# A minibinder against a MarR-family regulator

The surface this binder covers on its target, a bacterial MarR-family transcriptional regulator, is almost entirely helical. At one end is a patch of aromatic and aliphatic side chains bordered by a lysine and an arginine. From there the site runs along a helix and over a short loop to the proline that begins the next helix. All structures here are computed, and every statement about binding comes from a prediction rather than a measurement.

Target sequence: MYKRDARWVGRFYNPDSMSVSIQSLTQASAQLLRRAHQLATAIALEQLAEFNLTPIQFGMLIVLNERPGIDAKTLCQVLSLDRASLTGVLDRMEASGLVTREMDPYDRRARVLKLTFKGQEVFKQSSRQGVGTQLAILEALTPAEQARFMKLLSKLVDAQTQRWSKRNTQEK

Starting binder, 81 residues: GPSREEIVRRLAREALRYARELIRREYREKGLDDPDLREDDIRERAQILAGLAIFVLEADPDLTEDEALAYLEQLYRHFRR

The binder initially lays its second helix across the site, with L52, F55, V56 and A59 along the contact face and E44 paired with the target's K151. In the following loop, D60 and D62 form salt bridges with the target's K124, while the third helix contributes Y71, H78 and F79. Each mutant is built on and compared with the best design so far, which I call the template. Substitutions are always in the binder.

## 1. L52K

The L52K mutant is predicted to bind far less tightly than the template. L52, in the second helix, packs against the target's V131, and with lysine there the binder has no reliable placement. The likely trouble is a charge brought against a nonpolar surface that cannot compensate for the water it loses.

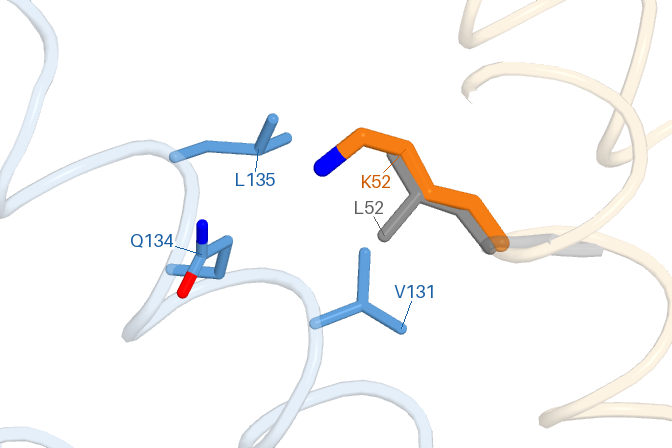
L52K laid onto the template's pose near target V131, Q134 and L135, with the old side chain gray, the new one orange and target residues blue. Only one of the repeated predictions is pictured each time, with dashes for its possible hydrogen bonds; the text counts only contacts that most of the models share.

## 2. E58R

With E58R, the binder is expected to hold the target more tightly. The glutamate, in the second helix, only grazes the target's N65, whereas R58 makes a hydrogen bond to it through the binder's backbone. Since the arginine side chain does not make that bond, its benefit may be indirect, perhaps from replacing a negative charge near the target's E66. This mutant becomes the template.

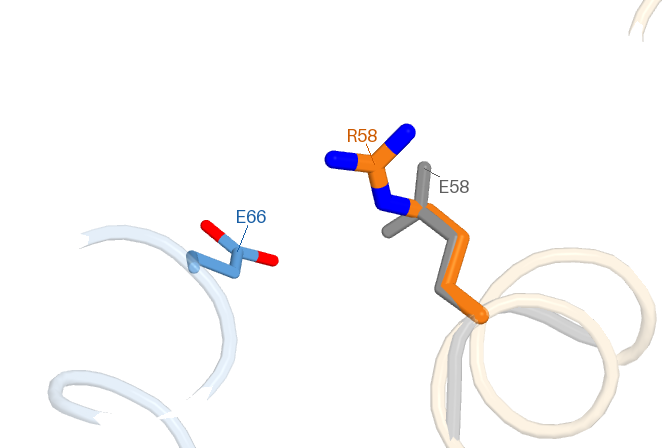
The E58R substitution beside target E66.

## 3. E44Q

The predicted affinity of E44Q sinks far below the template's. E44 forms a salt bridge from the second helix to the target's K151. Glutamine has nearly the same shape but no charge, and the mutant finds no convincing pose, which suggests that this template relies on the ion pair.

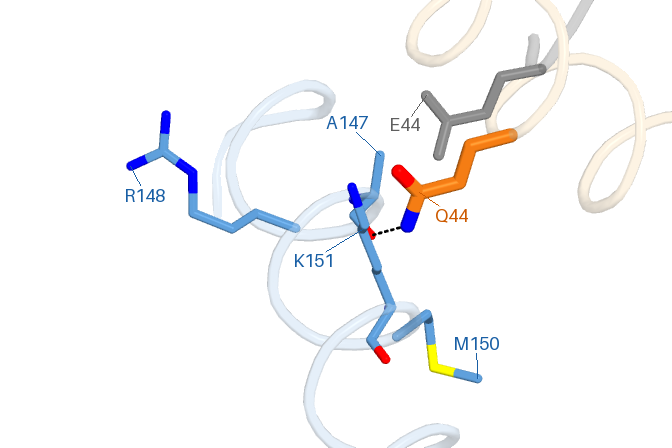
E44Q with target A147, R148, M150 and K151.

## 4. F55L

F55L greatly destabilizes the modelled complex. The ring of F55 nestles among the target's F58, I62, F123, S127 and V131, and without it the docking becomes uncertain. Leucine is still hydrophobic, but it is smaller and lacks a flat face, so it presumably cannot fill this aromatic-lined pocket. We keep the phenylalanine.

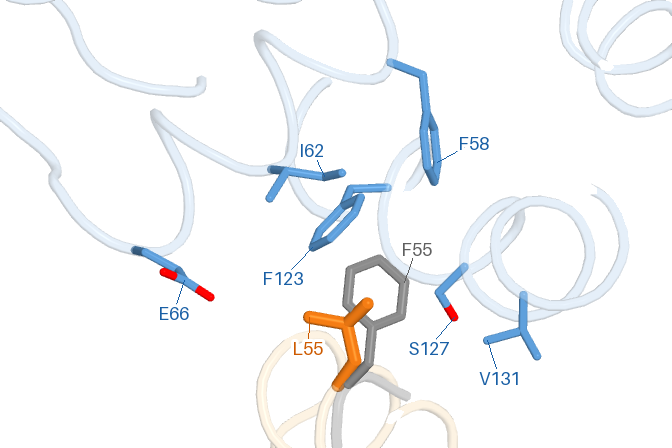
F55L laid onto the template's pose, among target F58, I62, E66, F123, S127 and V131.

## 5. H78F

In the H78F mutant, computed engagement with the target fades sharply. H78, in the third helix, rests on the target's L135. Phenylalanine looks like a natural partner for leucine, yet no dependable pose emerges. The contacts do not explain this, though the histidine's smaller size or polar nitrogens may matter.

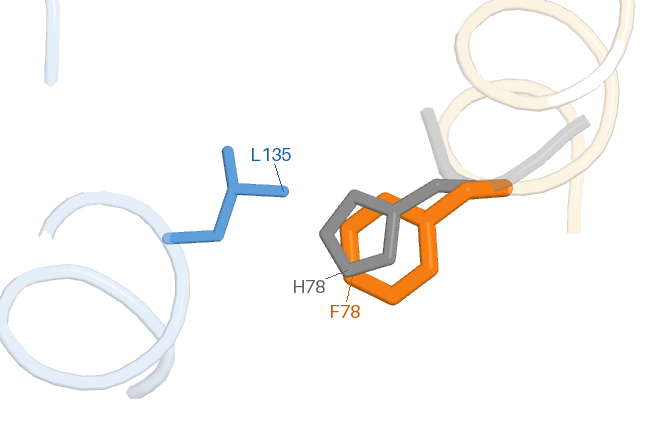
H78F laid onto the template's pose beside target L135.

## 6. F55D and R58F

The mutant carrying F55D and R58F is predicted to form a much weaker complex. It has no well-defined pose, so neither the pocket packing of F55 nor the backbone bond from R58 to the target's N65 can be traced. A carboxylate in a hydrophobic pocket is the obvious suspect, given that even leucine is poorly tolerated there, but the two effects cannot be separated.

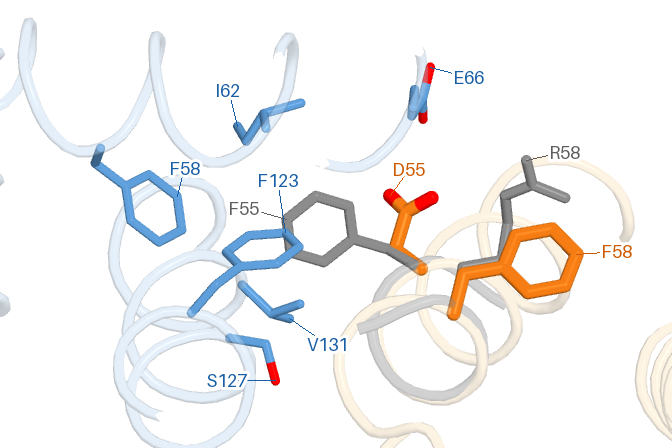
F55D and R58F laid onto the template's pose, with target F58, I62, E66, F123, S127 and V131.

## 7. A59L

A59L is expected to bind far more weakly than the template. A59, at the end of the second helix, sets its methyl group against the target's F123. The leucine mutant cannot be placed with confidence. I infer that the helices approach too closely here to admit a larger side chain.

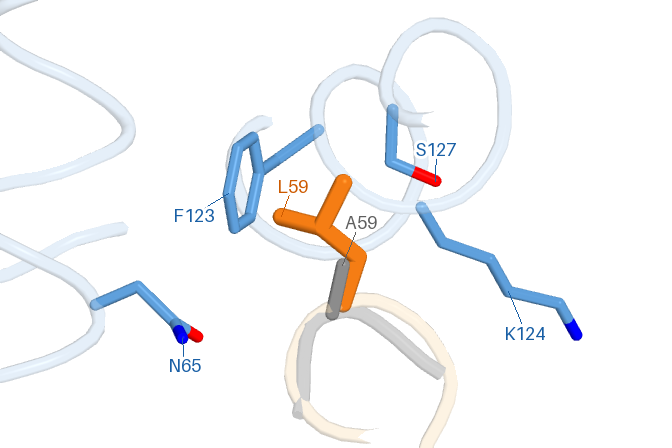
A59L laid onto the template's pose near target N65, F123, K124 and S127.

## 8. L52W

With L52W, predicted affinity falls a long way. The leucine's contact with the target's V131 gives way to an uncertain pose, as it does with lysine. Hydrophobicity alone is apparently not enough, and the indole is probably too bulky for the space.

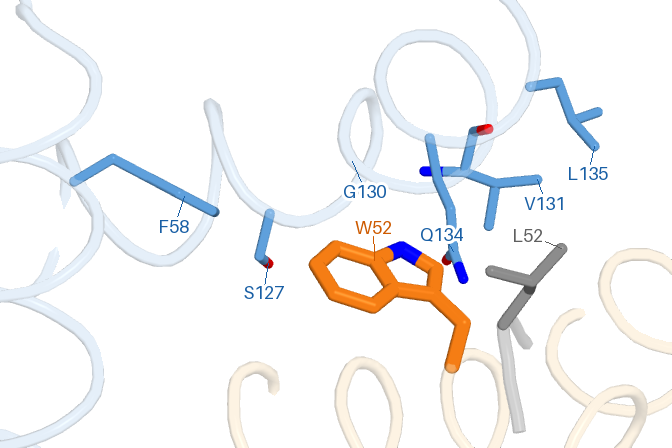
L52W with target F58, S127, G130, V131, Q134 and L135.

## 9. L37Q

L37Q stabilizes the computed complex. L37, near the start of the second helix, has no consistent partner on the target, while Q37 lies against R148. A polar amide plausibly suits this charged edge better than leucine does.

Contacts also change well beyond the substitution. The binder's first helix joins in, with I23 packing on the target's P143 and A144 and E26 hydrogen bonding to T142. Meanwhile E44 loses its salt bridge to the target's K151, F55 leaves V131, and F79 leaves P143. The gain may owe as much to this reseating as to the glutamine's own contact. L37Q is carried forward.

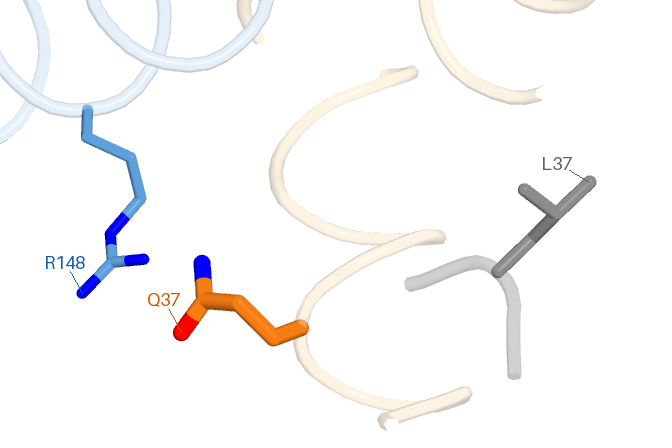
L37Q beside target R148, with the previous binder laid onto the new pose.

## 10. R45M and Y71F

With R45M and Y71F together, predicted engagement intensifies. In the second helix, M45 keeps the arginine's packing on the target's P143 but gives up its hydrogen bond to Q146. In the third, F71 still lies against the target's R128 and now reaches V131 too. The binder's F79 also shifts from the target's Q146 back to P143.

Both substitutions remove polar groups next to nonpolar surface, which may be the advantage, although neither can be credited alone. Both enter the template.

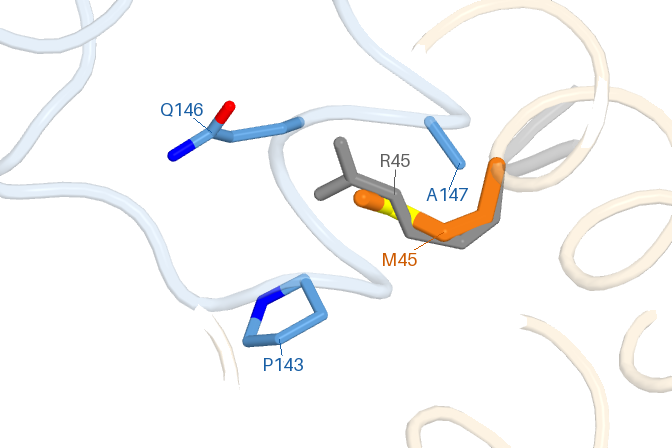
R45M with target P143, Q146 and A147.

## 11. L52E and R58V

Combining L52E with R58V gives a complex predicted to be much looser. In this template L52 packs on the target's V131 and Q134, whereas E52 merely brushes Q134 and L135. R58 by now makes only glancing contact with the target's N65 and E66, and V58 just skims N65. Elsewhere F71 loses the target's R128, and new contacts from L22, H78 and F79 do not compensate. The earlier mutants point to position 52 as the main cause, but the valine may contribute.

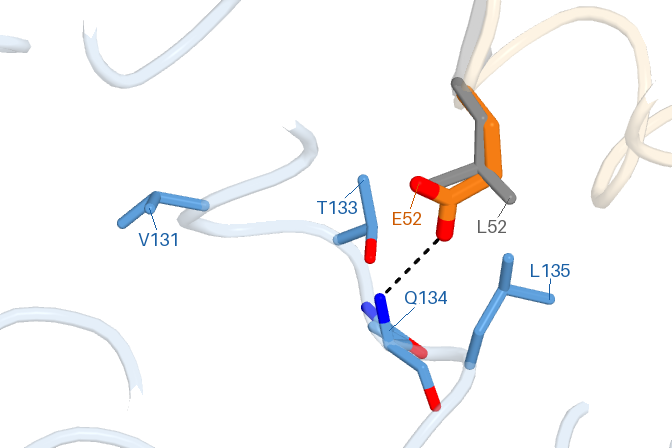
L52E with target V131, T133, Q134 and L135.

## 12. E26D and E44D

The E26D and E44D pair is expected to bind less tightly than the template. Each acid is shortened by one methylene. D26 keeps the hydrogen bonds to the target's T142 and the backbone of A144, but no longer packs on T142. D44 still packs on the target's A147 and K151 and gains a salt bridge to that lysine, while the binder's D40 loses its own.

The salt bridge thus only changes hands, and new contacts from K30 to the target's T142 and from L22 to P143 bring no net gain. Shorter reach may be the cost, though we cannot say at which position.

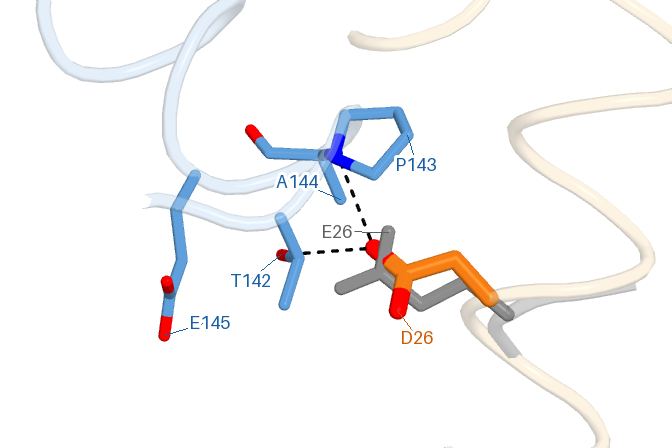
E26D with target T142, P143, A144 and E145.

## 13. L22F

The modelled affinity of L22F drops well below the template's, a large loss. L22, in the first helix, scarcely reaches the target's P143, and F22 packs against it. However, I23 loses that proline, and E26 loses both its hydrogen bond and its packing with the target's T142. Although I48 picks up the target's A147, the larger ring seems to make its contact by displacing more useful neighbors.

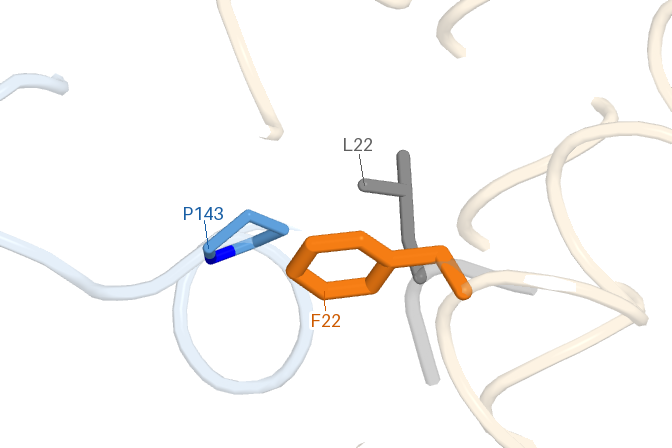
L22F beside target P143.

## 14. F71H

F71H leaves the predicted stability of the complex about unchanged. Histidine stays against the target's R128 but lets go of V131, and the binder's F79 gains a contact with Q146. Tyrosine, phenylalanine and histidine all pack on that arginine, so a flat ring may be enough here. The template keeps F71.

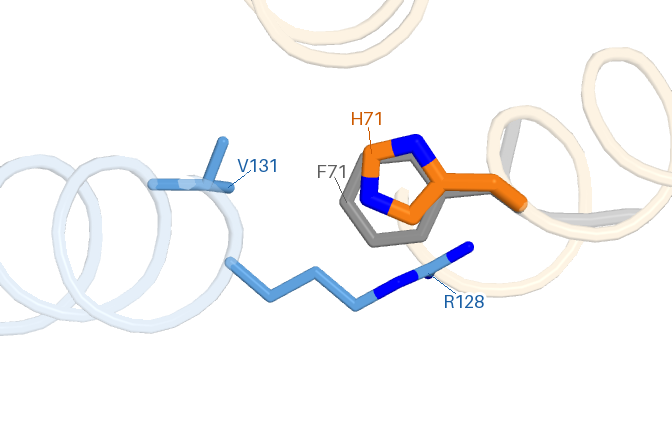
F71H with target R128 and V131.

## 15. I23Y and D41W

With I23Y and D41W, expected engagement weakens greatly. I23 packs on the target's P143 and A144, and D41, in the second helix, lightly touches A144, A147 and R148. Neither aromatic replacement finds a lasting contact. E26 also stops packing on the target's T142 and D40 loses its salt bridge to K151, though I48 gains A147. Added bulk probably disturbs the fit at this end, but either substitution could be responsible.

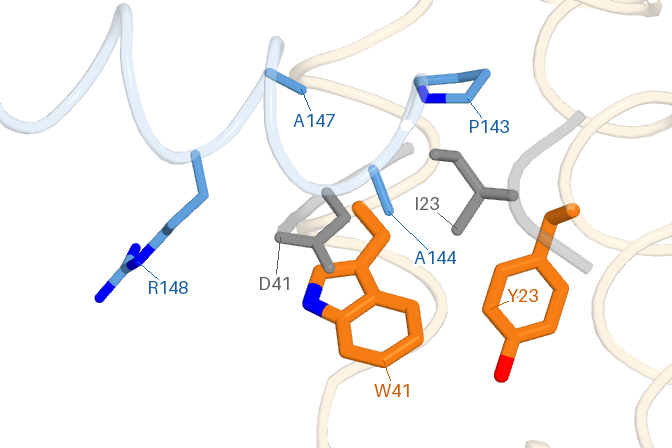
D41W and I23Y with target P143, A144, A147 and R148.

## 16. E44Q

On the present template, E44Q is predicted to bind about as tightly as its parent. Glutamine packs on the target's A147 and K151 just as glutamate does. The contrast with mutant 3 probably arises because D40 now supplies the salt bridge to K151, leaving position 44 a packing role that needs no charge. The same substitution can cost a great deal or almost nothing, depending on its surroundings. E44 stays.

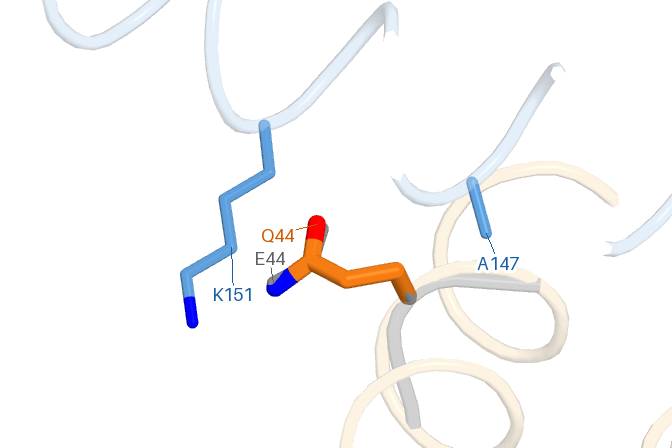
E44Q with target A147 and K151.

## The best design

The best design is mutant 10, which carries L37Q, R45M, E58R and Y71F. It has a confidently modelled interface and is predicted to bind far better than the starting binder.

Final sequence: GPSREEIVRRLAREALRYARELIRREYREKGLDDPDQREDDIREMAQILAGLAIFVLRADPDLTEDEALAFLEQLYRHFRR

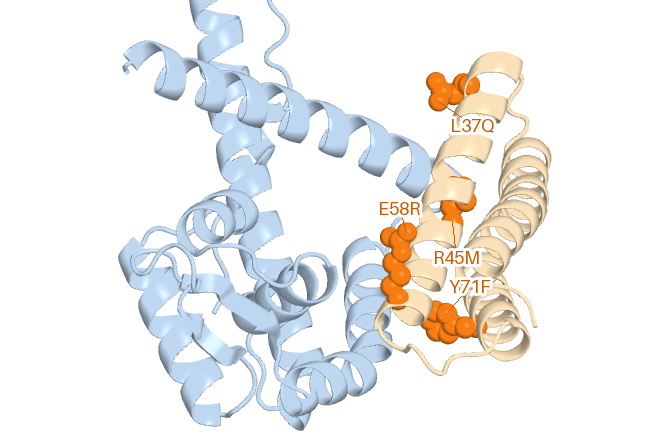
The whole final complex, with the target pale blue, the binder pale orange and the side chains that differ from the start as orange spheres.

## What this target wants

The predictions favor a closely fitted hydrophobic face on the binder's second helix. That means an aromatic F55 in the pocket formed by the target's F58, I62, F123 and S127, a medium aliphatic L52 against V131 and Q134, and a small A59 against F123. On the third helix, they favor a ring at position 71 against the target's R128, and histidine over phenylalanine at 78.

Around the target's T142, P143 and A144, the preferred arrangement has the binder's I23 and M45 providing packing and E26 providing hydrogen bonds. At the edges, glutamine at 37 suits the target's R148, and arginine is preferred to glutamate at 58. An acid for the target's K151 appears important, whether from position 40 or 44. D60 and D62 similarly pair with the target's K124, although neither is tested by substitution.

The predictions argue against charge at 52, a smaller side chain at 55, and extra bulk at 22, 52 or 59. They also disfavor enlarging 23 and 41 together or shortening 26 and 44 together. A new contact is worth having only if the surrounding fit does not pay too much for it.